# Designing an antibody Fv against a HipA N-terminal subdomain 1 protein

The target is a HipA N-terminal subdomain 1 domain-containing protein from an Actinomycetota bacterium, possibly just one domain of it.

Target sequence: MAQIPIIGSEGKPILYAYLDDEGLHFQFEYYGDGENSMDYEFIHTVAPSDYASIAHRFGLNPTTEILTIIQQITDMGRGEELKTALTDKEITNEFFSWMS

Starting antibody Fv: VH: QVQLQQSDAELVKPGASVKISCKASGYDITERPMHWAKQKPEQGLEWIGYIFAFVGDTKYNEKFKGKATLTADKSSSTAYMQLNSLTSEDSAVYFCKRGKYGHWGQGTTLTVSS VL: DIQMTQSPASLSVSVGETVTITCRASENIDNKLAWYQQKQGKSPQLLVYAASNLADGVPSRFSGSGSGTQYSLKINSLQSEDFGSYYCQHLKNPPFTFGGGTRLEIK

Residues are numbered sequentially along each chain, not by an antibody numbering scheme. Every structure and binding effect here comes from computation, with no experimental measurement behind it.

The site centers on target strand residues, including Y30, Y40, F42, F95, S97 and M99. Beside them lie a helix carrying K83 and T87, a loop running from G34 to M38, and the terminal S100. The antibody's heavy chain covers the strands and reaches the helix, while its light chain meets the loop and the terminus. Each design is built on the current lead and compared with it.

## The strand face and its surroundings

The first design makes the replacement heavy-chain F54D in CDR-H2. The phenylalanine rests against target F28, F42 and K83, and its backbone hydrogen-bonds to K83. This design is predicted to bind better and becomes the current lead. D54 forms a salt bridge with K83 and a hydrogen bond to target Y30, which heavy-chain R32 no longer contacts. A carboxylate that satisfies both a lysine and a tyrosine hydroxyl seems to suit this spot more than a ring does.

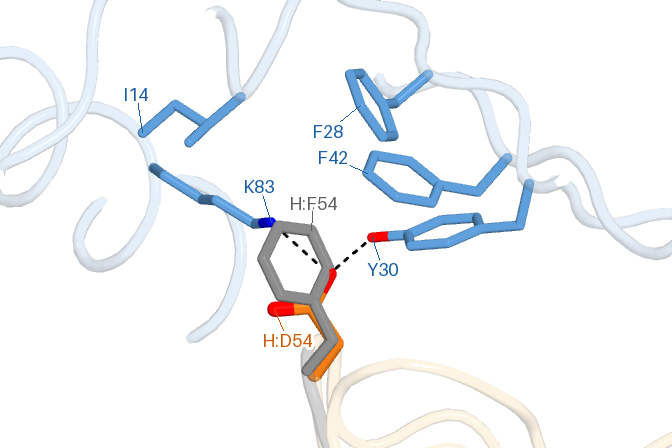
Heavy-chain F54D, with the old side chain in gray, the new one in orange and target residues, including F28, Y30, F42 and K83, in blue. The close-ups each come from a single predicted structure, whose polar contacts are dashed; the text goes by what most predictions agree on, which may be fewer bonds.

Heavy-chain P33F changes a CDR-H1 proline that lies against target Y40 and M99. The result is expected to be a weaker binder, so the proline stays. F33 keeps both contacts and adds target M38, but heavy-chain Y50 loses Y40, and heavy-chain K100 and light-chain K32 lose contacts with target S100. The ring may unsettle its neighbors, and the loop may also miss proline's rigidity.

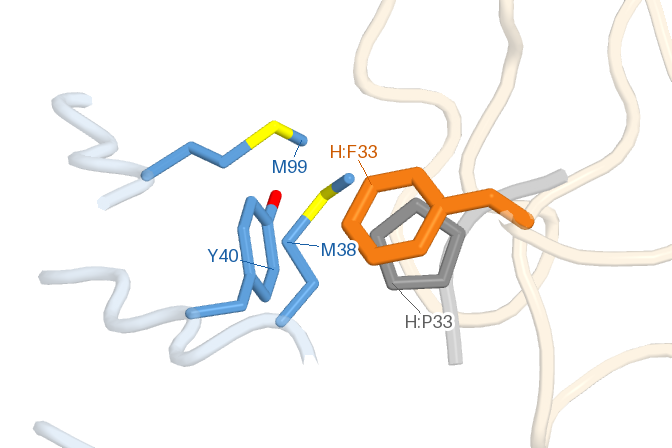
Heavy-chain P33F beside target M38, Y40 and M99.

The next design combines heavy-chain R32Y + light-chain S52D + light-chain F96H. In the current lead, R32 hydrogen-bonds to the backbone of target Y31 and forms a salt bridge with target D33. S52 has no lasting target contact, and F96 sits against target M99. The combination is computed to be favorable, and all three replacements are carried forward. Y32 trades the arginine's polar bonds for packing against target N36 and M38, D52 remains out of contact, and H96 still meets M99. The tyrosine's new packing could contribute, but the gain cannot be assigned to any one replacement.

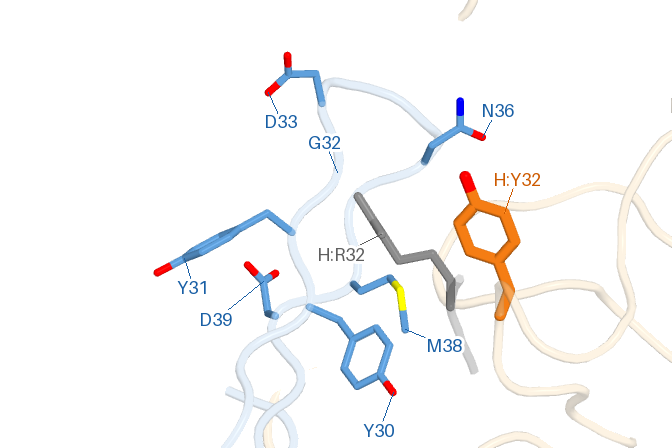
Heavy-chain R32Y near target Y31, D33, N36 and M38.

Heavy-chain D57W replaces a CDR-H2 aspartate that hydrogen-bonds to target Y40 and S97 and leans on F95. Binding is predicted to be far worse, and D57 is retained. The variant yields no reliable bound structure, so its contacts cannot be read. Tryptophan cannot accept hydrogen bonds as a carboxylate does, and it is probably too bulky to lie this close to the strands.

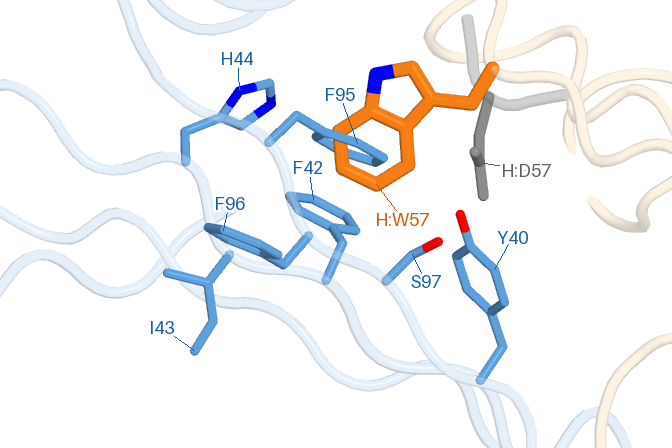
Heavy-chain D57W, overlaid on the earlier design's pose, with target residues including Y40, F95 and S97.

## The light-chain loops and the rim of the site

Light-chain N31D alters a CDR-L1 asparagine that makes no consistent contact with the target. This design is expected to be a stronger binder and takes over as the current lead. The aspartate does not reach the target either, so contacts do not explain the gain. An indirect effect on the loop, perhaps through neighboring light-chain K32, is only a guess.

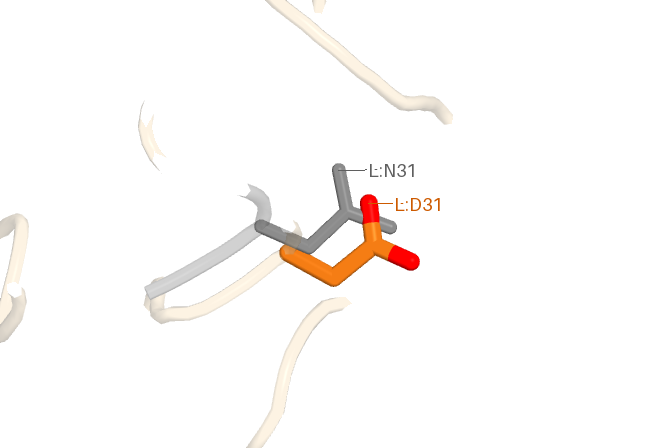
Light-chain N31D, with no target residue near enough to be drawn.

In CDR-L3, light-chain P94T replaces a proline that nestles against target M99. The replacement is computed to be unfavorable and is dropped. Threonine only grazes M99. Heavy-chain K100 gains a hydrogen bond to the backbone of target S100 but loses M99, and light-chain K32 loses its salt bridge with target D39 and its packing against S100. Proline probably supplies both a nonpolar surface for the methionine and a loop shape that supports nearby contacts.

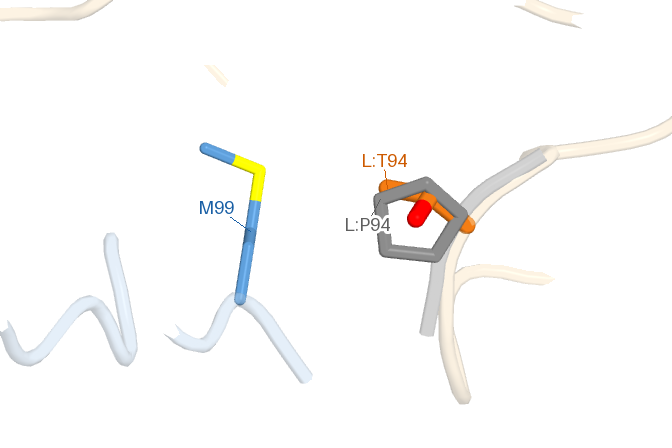
Light-chain P94T next to target M99.

Light-chain L91G, in the same loop, removes a leucine side chain that only brushes target S100. The design is expected to be a much weaker binder, and the leucine stays. No trustworthy bound arrangement emerges for the variant. So faint a contact hardly accounts for the loss; more likely, the leucine supports the antibody's own loops, while glycine leaves a cavity and loosens the backbone.

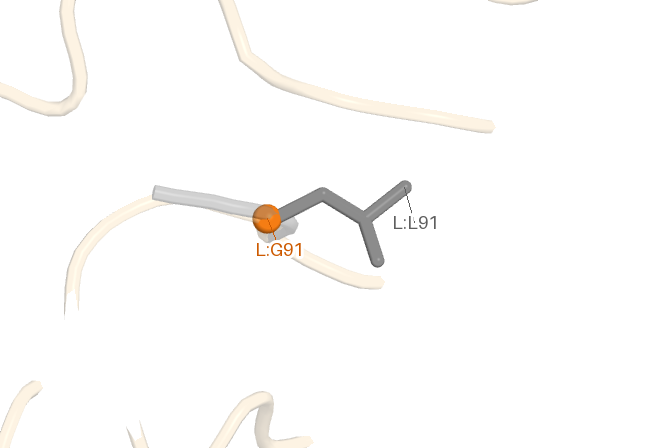
Light-chain L91G, overlaid on the earlier design's pose, with no target residue close enough to appear.

Back in CDR-H2, heavy-chain G56N adds a side chain where glycine makes only glancing contact with target T87. Predicted to bind better, this design becomes the current lead. The asparagine's contact with T87 is just as faint, and light-chain H96 loses its packing against target M99, so the contacts offer no explanation. Asparagine tolerates many of the turn conformations that glycine adopts, and it might steady the loop.

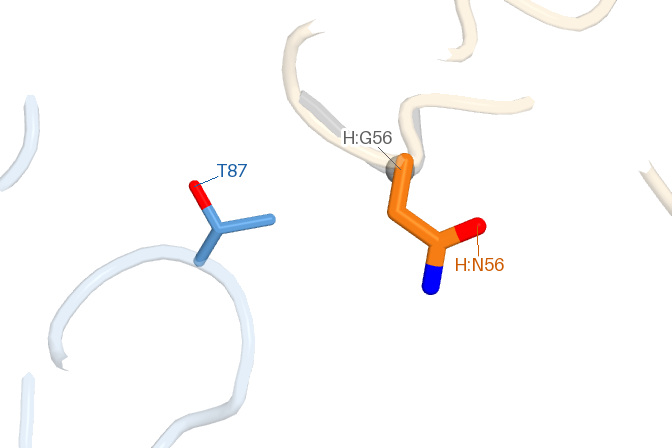
Heavy-chain G56N near target T87.

## Around the target's loop and terminus

Heavy-chain Y101Q exchanges a CDR-H3 tyrosine that lies against target E35 and S37. The design is predicted to bind worse and is set aside. Q101 makes a backbone-to-backbone hydrogen bond with E35, and heavy-chain K100 now touches that residue, but the tyrosine's packing is gone. Heavy-chain Y32 and F52 also lose target M38, and heavy-chain R98 loses its hydrogen bond to target N36. The broad ring appears to hold the target loop where several other residues can reach it.

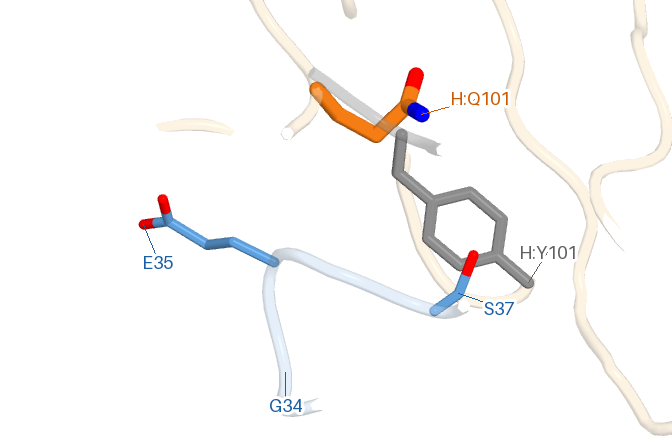
Heavy-chain Y101Q beside target G34, E35 and S37.

Light-chain K92N replaces a CDR-L3 lysine that skims target M99 and S100. The effect on binding is computed to be about neutral, so the current lead keeps its lysine. Asparagine touches the same residues just as lightly, and light-chain H96 regains M99. The positive charge here seems to contribute little.

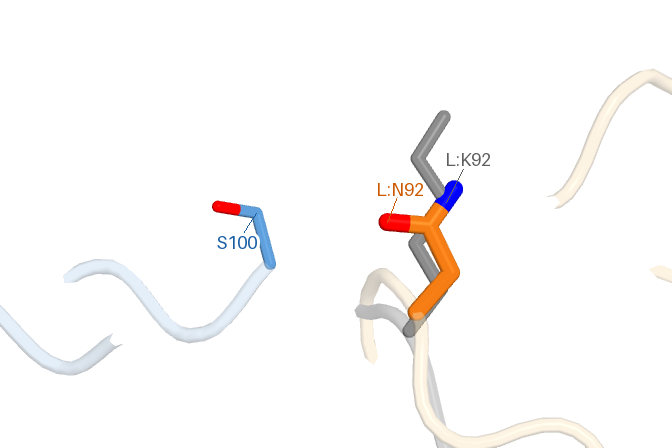
Light-chain K92N near target S100.

Heavy-chain K100M changes a CDR-H3 lysine that runs along target M38 and M99 and forms a salt bridge with target D39. A weaker binder is expected, and K100 is kept. Methionine packs against target M38 and S100, and light-chain H96 again picks up M99, but the salt bridge disappears. Lysine probably fits because it does two jobs: its hydrocarbon stem meets the target's methionines while its charged tip pairs with the aspartate.

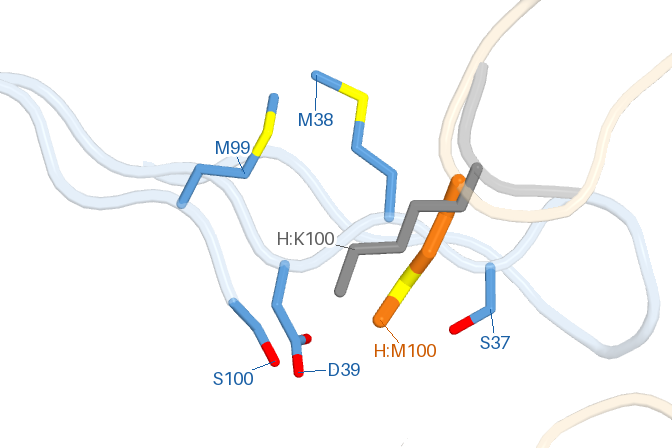
Heavy-chain K100M among target S37, M38, D39, M99 and S100.

## Across the strands and out to the loop

Heavy-chain D54Y replaces the aspartate that hydrogen-bonds to target Y30 and pairs with target K83. This is computed to be strongly unfavorable, so D54 remains. Tyrosine behaves much like the original phenylalanine, resting on target F28, F42 and K83 with a backbone hydrogen bond to K83. Elsewhere, the light chain gains contacts with target M99 and S100, while heavy-chain Y32, V55 and K100 each lose some packing. Both aromatic residues fare worse than aspartate in the predictions, which suggests that its salt bridge and hydrogen bond are worth more than ring packing here.

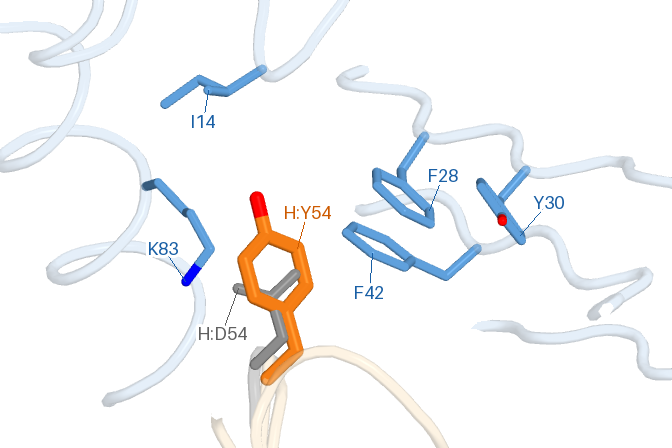
Heavy-chain D54Y with target residues including F28, Y30, F42 and K83.

Heavy-chain P33V revisits the CDR-H1 proline, which now sits against target M38 and M99. The design is predicted to bind worse, and the proline again stays. Valine holds both contacts and adds target Y40, yet heavy-chain V55 loses Y40, and heavy-chain K100 shifts its packing from target M99 to D39. Since both a large and a small hydrophobic replacement fall short despite touching more of the target, proline's particular shape and backbone constraint probably matter more than size alone.

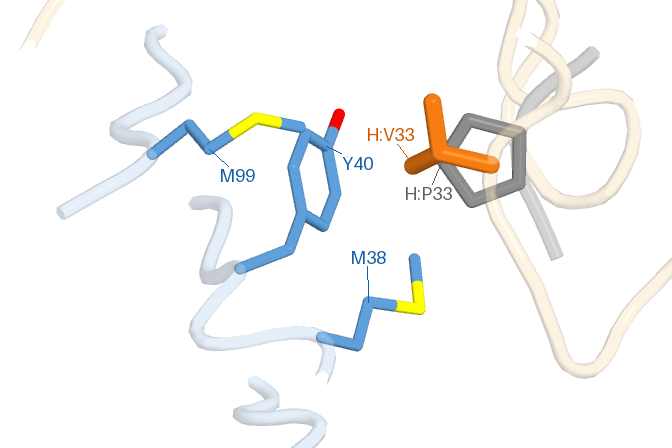
Heavy-chain P33V beside target M38, Y40 and M99.

Heavy-chain K59P changes a CDR-H2 lysine that hydrogen-bonds to target S97. The variant is expected to be a weaker binder and is not carried forward. Proline has no stable contact with the target, although heavy-chain N56 settles against target T87. The lost hydrogen bond is a likely cause, and proline may also distort the antibody's backbone here.

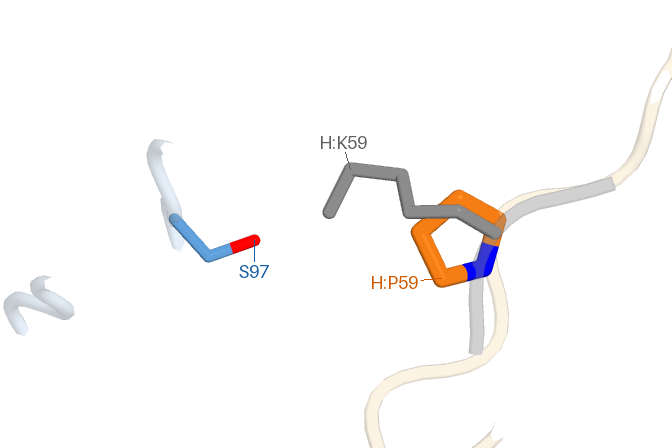
Heavy-chain K59P near target S97.

Light-chain Y49F removes the hydroxyl from a framework tyrosine that lies against target G34 and E35. The design is predicted to bind about as well as the current lead, which keeps Y49. Phenylalanine preserves both contacts, suggesting that the ring does the packing and the hydroxyl is dispensable.

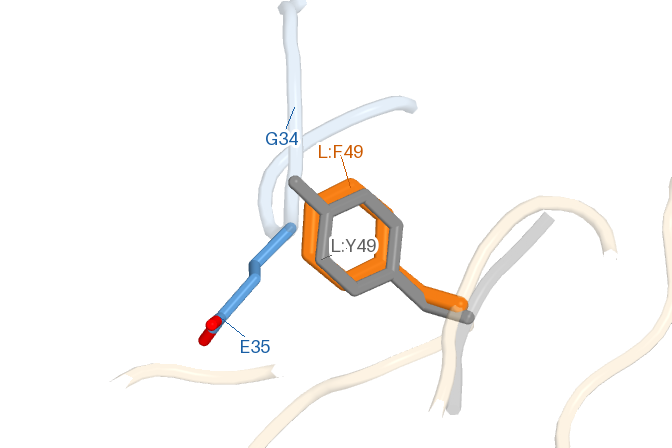
Light-chain Y49F beside target G34 and E35.

## The whole interface

The best design overall carries heavy-chain R32Y + F54D + G56N and light-chain N31D + S52D + F96H. It is predicted to bind far better than the starting antibody, and its interface is modelled with confidence.

Final sequence: VH: QVQLQQSDAELVKPGASVKISCKASGYDITEYPMHWAKQKPEQGLEWIGYIFADVNDTKYNEKFKGKATLTADKSSSTAYMQLNSLTSEDSAVYFCKRGKYGHWGQGTTLTVSS VL: DIQMTQSPASLSVSVGETVTITCRASENIDDKLAWYQQKQGKSPQLLVYAADNLADGVPSRFSGSGSGTQYSLKINSLQSEDFGSYYCQHLKNPPHTFGGGTRLEIK

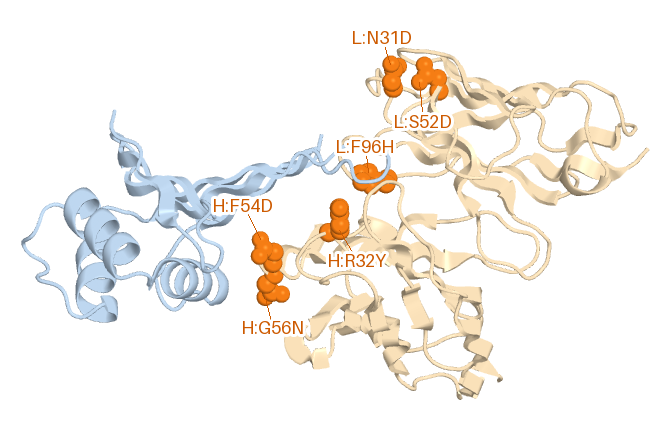
The whole final complex, with the target in pale blue, the antibody in pale orange and the side chains that differ from the start as orange spheres.

On the target's strands and helix, the predictions favor precisely placed polar groups in the heavy chain: an aspartate at 54 for target Y30 and K83, another at 57 for Y40 and S97, and a lysine at 59 for S97. Heavy-chain Y50, F52 and V55 supply the surrounding packing, though none was varied.

Around target M38 and M99, the predictions favor prolines at heavy-chain 33 and light-chain 94, plus a lysine at heavy-chain 100 that also pairs with target D39. The target loop is best met by a ring at heavy-chain 101, and either tyrosine or phenylalanine serves at light-chain 49. Heavy-chain Y32 also packs on this loop, but its individual worth is unknown. Heavy-chain N56 and light-chain D31 are favored for reasons the contacts do not reveal, while light-chain 92 accepts lysine or asparagine.

The predictions argue against aromatic bulk at heavy-chain 33, 54 and 57, against giving up either proline or the heavy-chain lysines at 59 and 100, and against shrinking light-chain L91 to glycine, however little of the target it touches.